Student: The target is Leucine-rich repeat and death domain-containing protein 1, from Galloanserae.

Target sequence: LVCLRELDISHNAVKEMPESIGELEYLVHLIANNNDISQLPKSITSLRNLQHLDLSENRLKSLPAGLHHLHMLKDINFDGNSLSEPLQDLCRGKQLYPILCYLESANERD

Starting nanobody sequence: QVQLQESGGGLVQAGGSLRLSCAASGSHHIFDVTGWYRQAPGKQREFVAISNRRRSRYAGSVKGRFTISRDNAKNTVYLQMNSLEPEDTAVYYCNVIVNGRNYWGQGTQVTVSA

Folding the sequences together gives this model.
């Protein structure tokens, strides 16, 4: 399954995405909307081929700062989560660069 | 609390240039993110330019024509707009993020005539 290019786990009751997700090195589409996911594993930032990420309608409260390293991203959807401001407002606009630019800035403050 | 005031908008002919300014109130701020957005009549607000301390990014429609910059000593963010087109007509909003908080200006009208 490490050659998998698309993973759709949408509309389930998933509560945690396992760290092993990062082993799917060739993944291009990750569709996980409408679940109960409260936290993303750090390994999600290892998905260097990822272009499309849909995590809408989950229970996320934060996003991994390392997402800004995923240079192949074309679109992301985090709408319908419980992110703190300013991320909640930024994600409502569904505009990739504002989200990534903020995450890069937050990572630099550490 | 930060208050933002835009200036520099107005009417300009196609091919012209404008420089928008956005002054932040209060003492010196360290801006995590600075940005410009615009909203044309009947459309949703859209991203124009954004910058953090490492890089600047632009919407495809303005890349090569617009430049975001800042003057930290003046607590001011700028948008230099060159080669303006009628499609650039919109209300332009300044945006900053300071200490994880999002602040917006009131907007300045830019109108580009043919």
């Amino acid at each position: 399954l490490v050659c998998l290019r698309e993973l759709d786990i949408s509309h389930n009751a998933v509560k945690e995405m396992p760290e092993s997700i990062g082993e799917l090195e060739y993944l291009v589409h990750l569709i996980a909307n409408n679940n109960d996911i409260s936290q993303l594993p750090k390994s999600i930032t290892s998905l260097r081929n990822l272009q499309h990420l849909d995590l809408s309608e989950n229970r996320l409260k934060s996003l991994p700062a390392g997402l800004h390293h995923l240079h192949m991203l074309k679109d992301i959807n985090f709408d319908g989560n419980s992110l703190s401001e300013p991320l909640q407002d930024l994600c409502r606009g569904k505009q990739l660069y504002p989200i990534l630019c903020y995450l890069e800035s937050a990572n630099e403050r550490d | 609390q930060v208050q933002l005031q835009e200036s520099g908008g107005g009417l300009v002919q196609a091919g012209g240039s404008l420089r928008l300014s956005c002054a932040a109130s209060g003492s010196h701020h360290i801006f995590d993110v600075t940005g410009w957005y615009r909203q044309a009549p009947g459309k949703q607000r859209e991203f124009v330019a954004i910058s953090n301390r490492r890089r600047s990014r632009y919407a495809g429609s303005v890349k090569g024509r617009f430049t975001i910059s800042r003057d930290n000593a003046k607590n001011t963010v700028y948008l230099q707009m060159n080669s303006l087109e009628p499609e650039d007509t919109a209300v332009y909003y300044c945006n900053v993020i300071v200490n994880g908080r999002n602040y917006w200006g009131q907007g300045t009208q830019v109108t580009v005539s043919a």

Tutor: All structures and binding outcomes here are computed predictions, and none is measured in an assay.

Student: Numbering sequentially along each chain, the first round swaps the binder's glycine 100 to aspartate. Is that predicted to be a poorer binder?

Tutor: No, a better one, and it becomes the parent, the design that later swaps build on. Gly100 in CDR3 only grazes the target. Asp100 hydrogen-bonds to the target's Tyr102 and forms a salt bridge with its Arg109, so the gain probably comes from placing an acid within reach of both. The binder's Ile97 also gains contact with target Leu90.

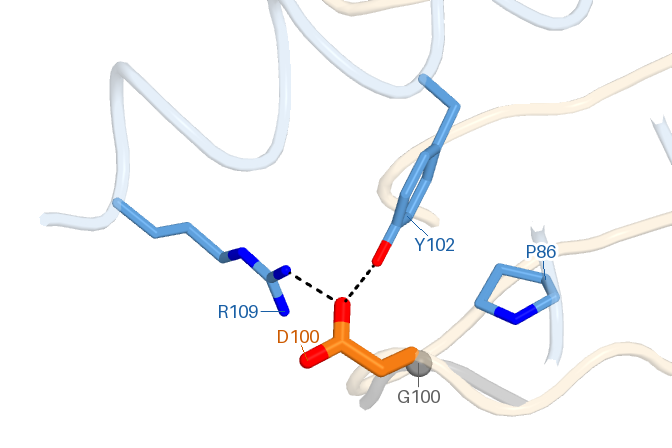
Glycine 100 to aspartate, with the old side chain gray, the new one orange, and target Pro86, Tyr102 and Arg109 blue. In every panel, a dashed line is a polar contact in that particular model; some don't hold up in repeat predictions, and the text doesn't count them.

Student: Is phenylalanine 31 to proline a predicted upgrade?

Tutor: No, it's a sideways move, so the parent stays. Neither residue at this CDR1 position keeps a steady hold on the target.

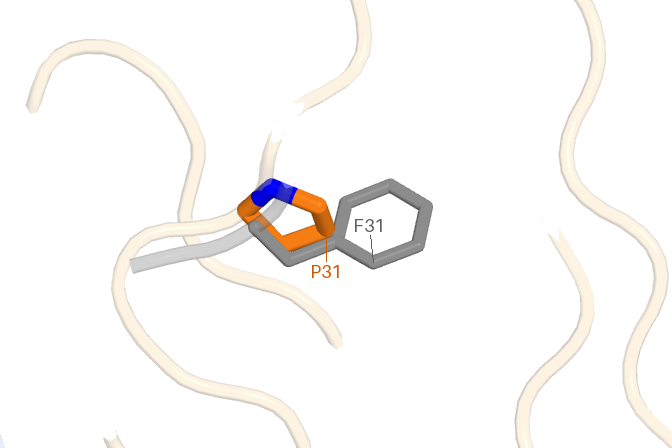
Phenylalanine 31 to proline, with no target residue close enough to draw.

Student: Is the valine 33 to glutamate variant expected to be worse at binding?

Tutor: Yes, far worse. Val33 in CDR1 rests against the target's Tyr102, while the variant cannot be placed with confidence. Burying a charge in a snug, nonpolar spot is probably costly.

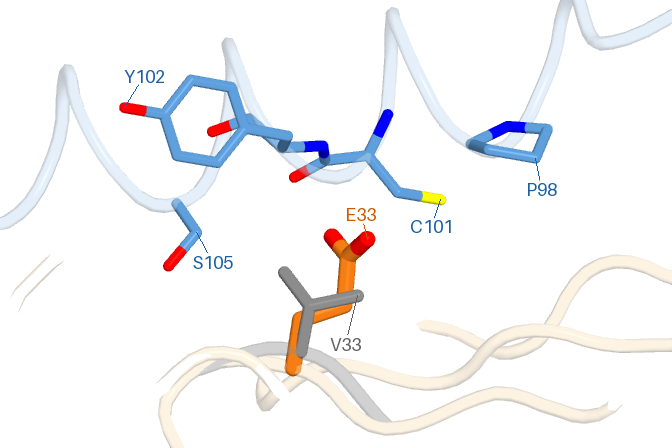
Valine 33 to glutamate, laid onto the parent's pose beside target Pro98, Cys101, Tyr102 and Ser105.

Student: Does isoleucine 97 to methionine impair modelled binding?

Tutor: Yes, it does. Both side chains at this CDR3 position touch the target's Pro86, Leu90 and Tyr102, so the contacts don't explain the loss. Perhaps the stiffer, branched isoleucine fits that hydrophobic patch better.

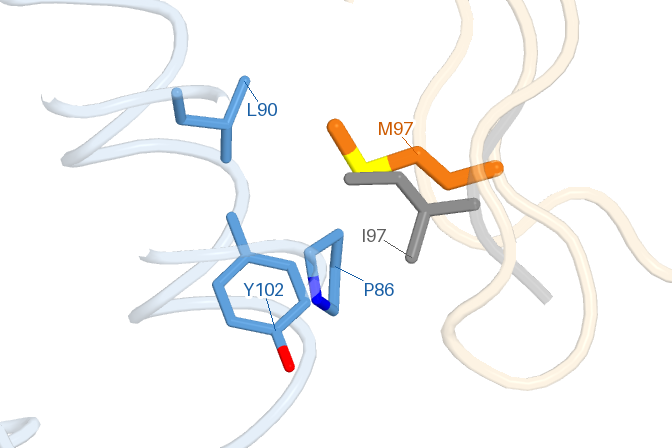
Isoleucine 97 to methionine, with target Pro86, Leu90 and Tyr102.

Student: Do arginine 55 to phenylalanine and asparagine 99 to tyrosine together make a poorer predicted binder?

Tutor: Yes, much poorer. Arg55 in CDR2 forms a salt bridge with the target's Glu104, which phenylalanine can only lean against. Asn99 in CDR3 brushes target Arg109, and Tyr99 has no lasting contact. The lost charge pair is the likelier cause, though neither swap is seen alone.

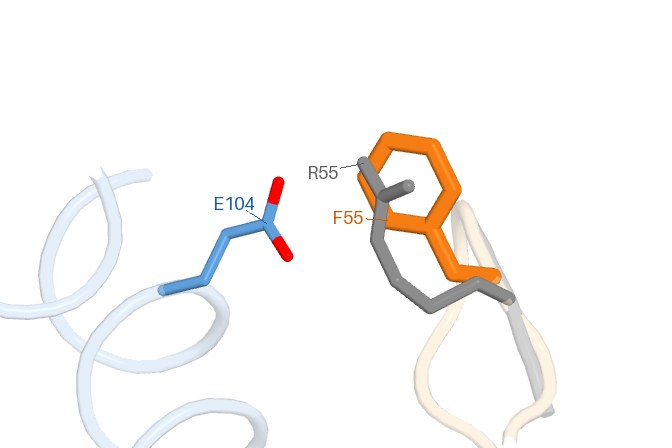
Arginine 55 to phenylalanine, with target Glu104.

Student: Is arginine 54 to phenylalanine an upgrade in the predictions?

Tutor: No, it comes out about level and isn't kept. This CDR2 position loses its salt bridge to the target's Glu108, but the ring still lies against Glu104 and Glu108. The binder's Arg53 also gains a hydrogen bond to that Glu108's backbone, which may compensate.

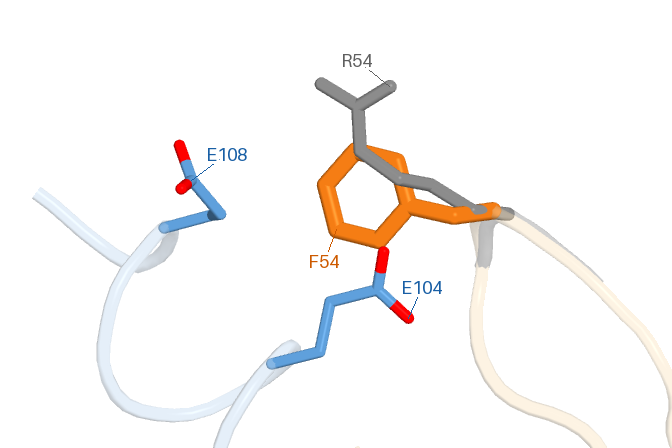
Arginine 54 to phenylalanine, with target Glu104 and Glu108.

Student: With asparagine 52 to alanine and arginine 55 to threonine, is predicted binding worse?

Tutor: Yes, by a wide margin. Asn52 in CDR2 hydrogen-bonds to the target's Glu104 and the backbone of its Cys101. Alanine's side chain can do neither, and threonine lacks Arg55's charge. No reliable pose emerges, and either loss could be responsible.

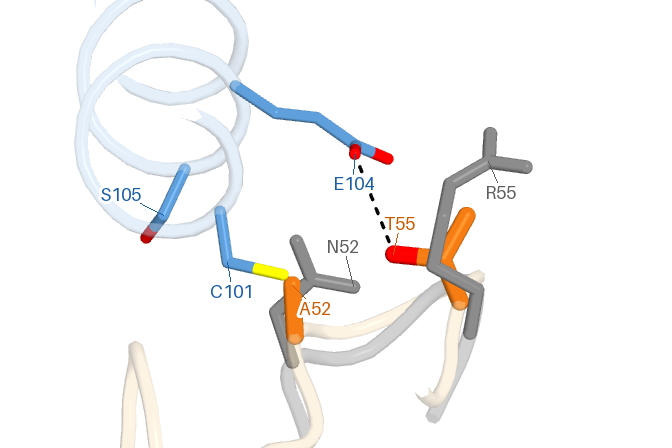
Asparagine 52 to alanine and arginine 55 to threonine, with target Cys101, Glu104 and Ser105.

Student: Do arginine 55 to tyrosine and isoleucine 97 to valine impair computed binding?

Tutor: Yes, severely. Tyr55 touches the target's Cys101 and hydrogen-bonds to its Glu104, but the salt bridge is gone. The shorter Val97 keeps target Pro86 and Tyr102 yet misses Leu90. Both changes may contribute.

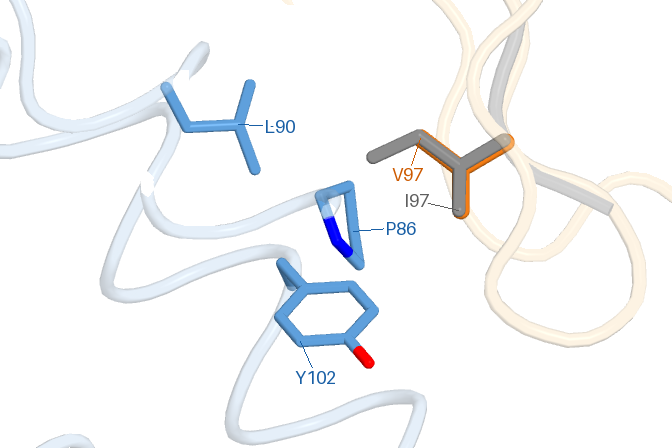
Isoleucine 97 to valine, with target Pro86, Leu90 and Tyr102.

Student: Is the variant with asparagine 52 to histidine and arginine 55 to threonine a poorer binder in the model?

Tutor: Yes, far poorer. His52 sits against the target's Cys101, Glu104 and Ser105 and hydrogen-bonds to Glu108, but asparagine's bonds are lost. Thr55 makes no steady contact. The binder's Val33 shifts from target Tyr102 to Cys101, and its Arg54 stops packing against Glu104 and Glu108, suggesting that the pair disturbs the wider fit.

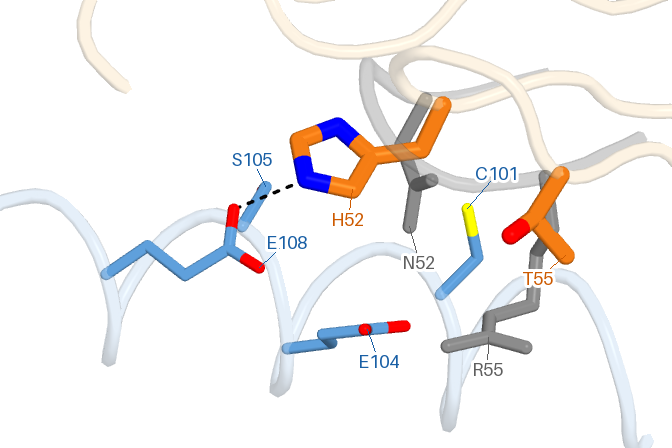
Asparagine 52 to histidine and arginine 55 to threonine, with target Cys101, Glu104, Ser105 and Glu108.

Student: Is tyrosine 58 to aspartate expected to be an upgrade?

Tutor: No, it's a sideways move, and the parent stands. Tyr58 in CDR2 only skims the target's Tyr97, and aspartate has no stable contact, so there seems little to lose.

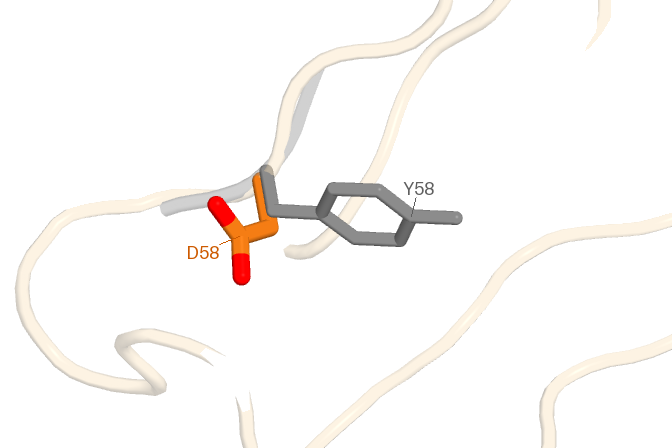
Tyrosine 58 to aspartate, with no target residue near enough to show.

Student: Is the aspartate 32 to tyrosine variant predicted to bind worse?

Tutor: Yes, it is worse. Asp32 in CDR1 forms a salt bridge with the target's Arg109. Tyrosine still lies against that arginine, but neutral contact apparently cannot replace the charge pair.

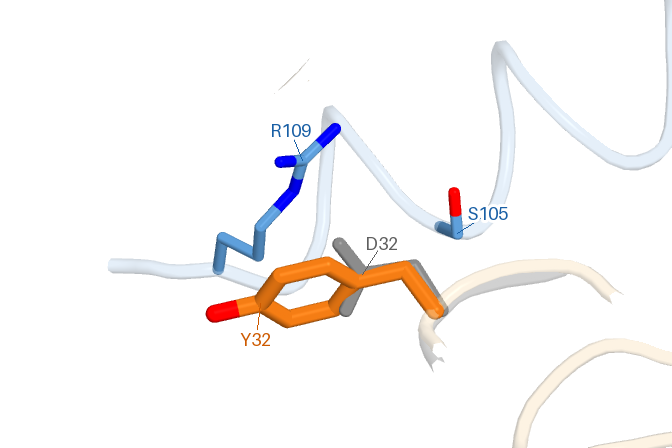
Aspartate 32 to tyrosine, with target Ser105 and Arg109.

Student: Do asparagine 52 to glutamate and tyrosine 58 to alanine impair predicted binding?

Tutor: Yes, heavily, leaving no trustworthy pose. Position 58 has already tolerated losing its ring, so suspicion falls on Glu52. It cannot donate asparagine's hydrogen bonds, and it would bring a negative charge close to the target's Glu104.

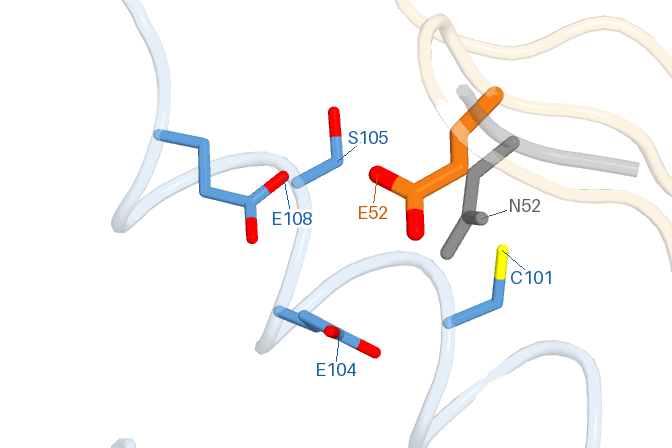
Asparagine 52 to glutamate, with target Cys101, Glu104, Ser105 and Glu108.

Student: Do asparagine 52 to phenylalanine and arginine 54 to aspartate give a poorer modelled binder?

Tutor: Yes, much poorer, and its placement is uncertain. Phenylalanine replaces Asn52's hydrogen bonds with bulk, while Asp54 would face the target's acidic Glu104 and Glu108. Position 54 accepts a neutral ring, but an acid may be repelled. The two effects can't be separated.

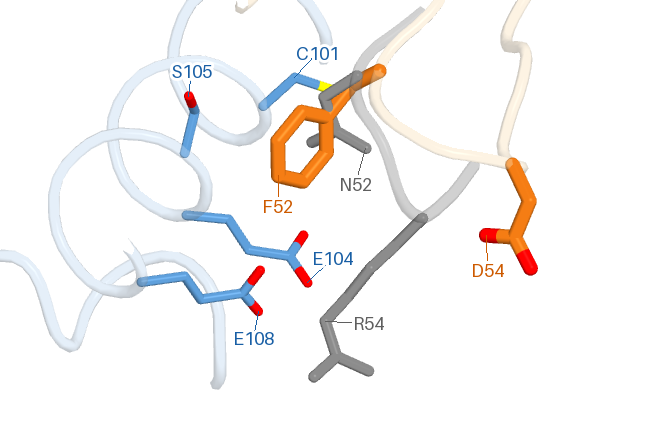
Asparagine 52 to phenylalanine and arginine 54 to aspartate, with target Cys101, Glu104, Ser105 and Glu108.

Student: Are arginine 57 to leucine and aspartate 100 to methionine a computed upgrade?

Tutor: No, a large downgrade, with no dependable pose. In the parent, Arg57 in CDR2 lies against the target's Tyr97, and Asp100 bonds to its Tyr102 and Arg109. Methionine cannot reproduce those polar links, though the shorter Leu57 may also matter.

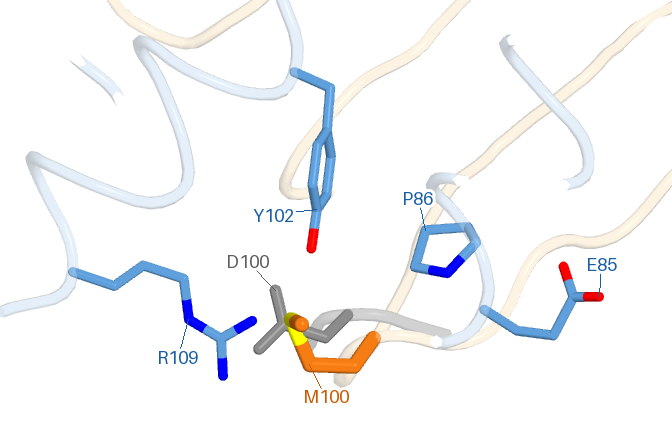
Aspartate 100 to methionine, with target Glu85, Pro86, Tyr102 and Arg109.

Student: Is the variant with isoleucine 50 to proline and asparagine 102 to serine predicted to be worse at binding?

Tutor: No, it is better, and it becomes the parent. Pro50 in CDR2 keeps isoleucine's contacts with the target's Tyr97 and Pro98 but gives up Cys101, which the binder's Arg57 now touches. Ser102 in CDR3 keeps the hydrogen bond to target Asp89 and nestles against it instead of Pro86. The binder's framework Phe47 also reaches target Lys94. Smaller side chains may let the surfaces settle together, but neither swap can take the credit alone.

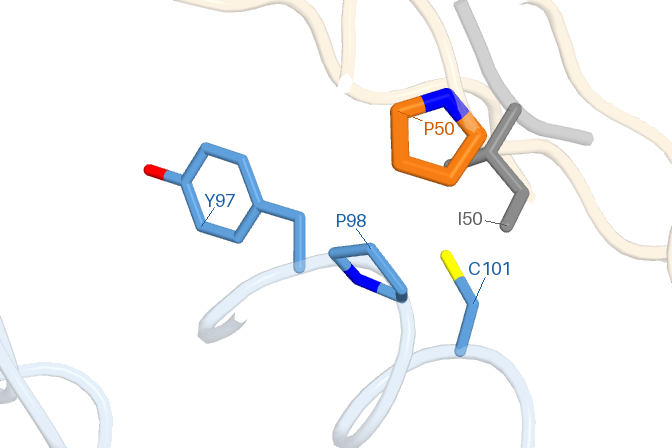
Isoleucine 50 to proline, with target Tyr97, Pro98 and Cys101.

Student: Do asparagine 52 to tyrosine and arginine 57 to tryptophan impair binding in the model?

Tutor: Yes, greatly, and no convincing pose remains. Large rings might crowd the area around the target's Cys101, where Asn52 bonds to the backbone and Arg57 packs. Every variant lacking Asn52 fares badly, though each carries a second swap.

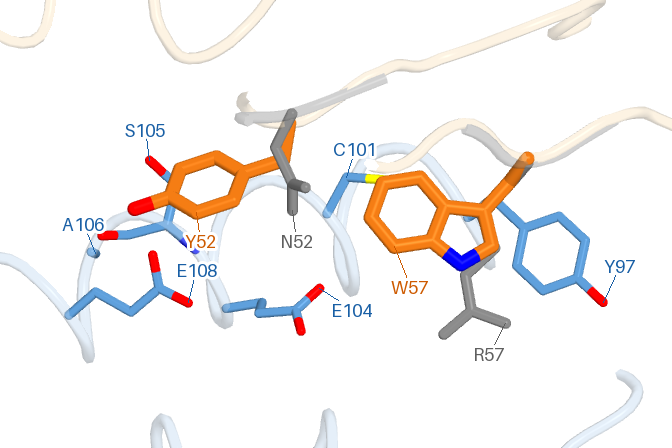
Asparagine 52 to tyrosine and arginine 57 to tryptophan, laid onto the parent's pose near target Tyr97, Cys101, Glu104 and Ser105.

Student: Are aspartate 32 to asparagine and aspartate 100 to tyrosine expected to make a poorer binder?

Tutor: Yes, far poorer, and the model cannot settle on a pose. Both aspartates form salt bridges with the target's Arg109, and both replacements are neutral. Leaving that arginine without an acidic partner is a plausible cause.

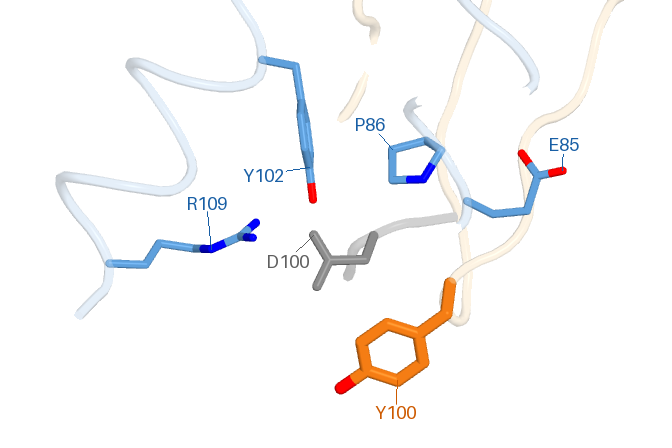
Aspartate 100 to tyrosine, laid onto the parent's pose beside target Glu85, Pro86, Tyr102 and Arg109.

Student: Is serine 102 to tyrosine a predicted upgrade?

Tutor: No, it's a steep downgrade. The ring touches the target's Pro86, Asp89 and Leu90 but loses serine's hydrogen bond to Asp89. The binder's Ile97 also loses target Leu90, and its Phe47 loses Lys94. The extra bulk seems to displace useful contacts.

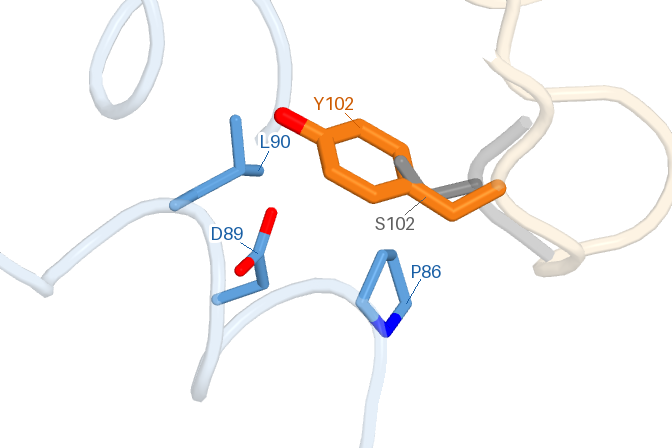
Serine 102 to tyrosine, with target Pro86, Asp89 and Leu90.

Student: Is the isoleucine 97 to leucine variant worse at binding, as modelled?

Tutor: Yes, far worse. Leucine keeps the target's Pro86 and Tyr102 but misses Leu90, and the binder's Asp32 loses its backbone hydrogen bond to target Ser105. Taken with methionine, this suggests that the patch needs isoleucine's particular shape as well as its hydrophobicity.

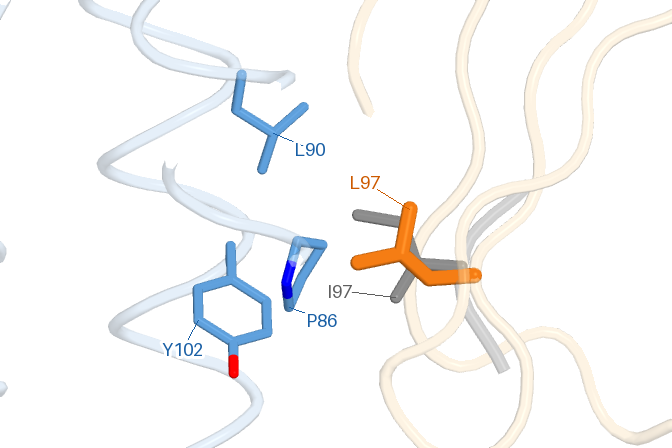
Isoleucine 97 to leucine, with target Pro86, Leu90 and Tyr102.

Student: Which design is best overall?

Tutor: The one carrying glycine 100 to aspartate, isoleucine 50 to proline and asparagine 102 to serine. It is predicted to bind far better than the start, with moderate confidence in the interface.

Final sequence: QVQLQESGGGLVQAGGSLRLSCAASGSHHIFDVTGWYRQAPGKQREFVAPSNRRRSRYAGSVKGRFTISRDNAKNTVYLQMNSLEPEDTAVYYCNVIVNDRSYWGQGTQVTVSA

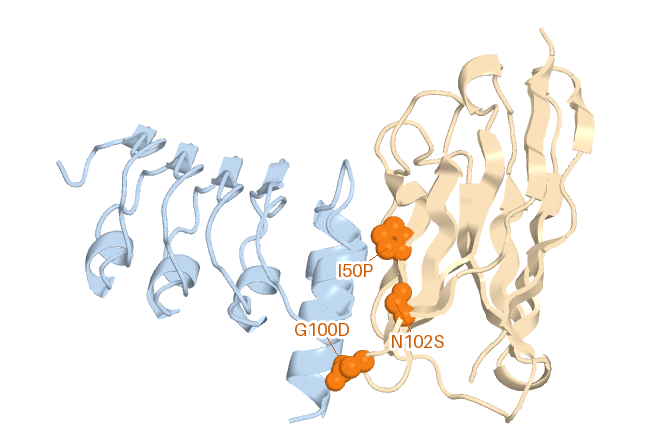
The final complex, with the target pale blue, the binder pale orange and the side chains that differ from the start as orange spheres.

Student: What does this target want from a binder?

Tutor: The predictions favor a close nonpolar fit against its helices, with matched charges and hydrogen bonds around it. The binder's Ile97 suits the target's Pro86, Leu90 and Tyr102, Val33 suits Cys101 and Tyr102, and Phe47 and Pro50 cover Tyr97 and Pro98.

They also favor acids at binder positions 32 and 100 for target Arg109, and a small hydrogen-bonding residue at 102 for target Asp89. Asn52 and Arg55 appear to suit the target's Cys101 backbone and Glu104, though that evidence comes from paired swaps. Binder positions 31, 54 and 58 each tolerate a substitution.

They disfavor a charge at binder position 33, a bulky ring at 102, even conservative swaps at 97, and removing the partners of target Arg109. Acids facing the target's Glu104 and Glu108 are probably best avoided too.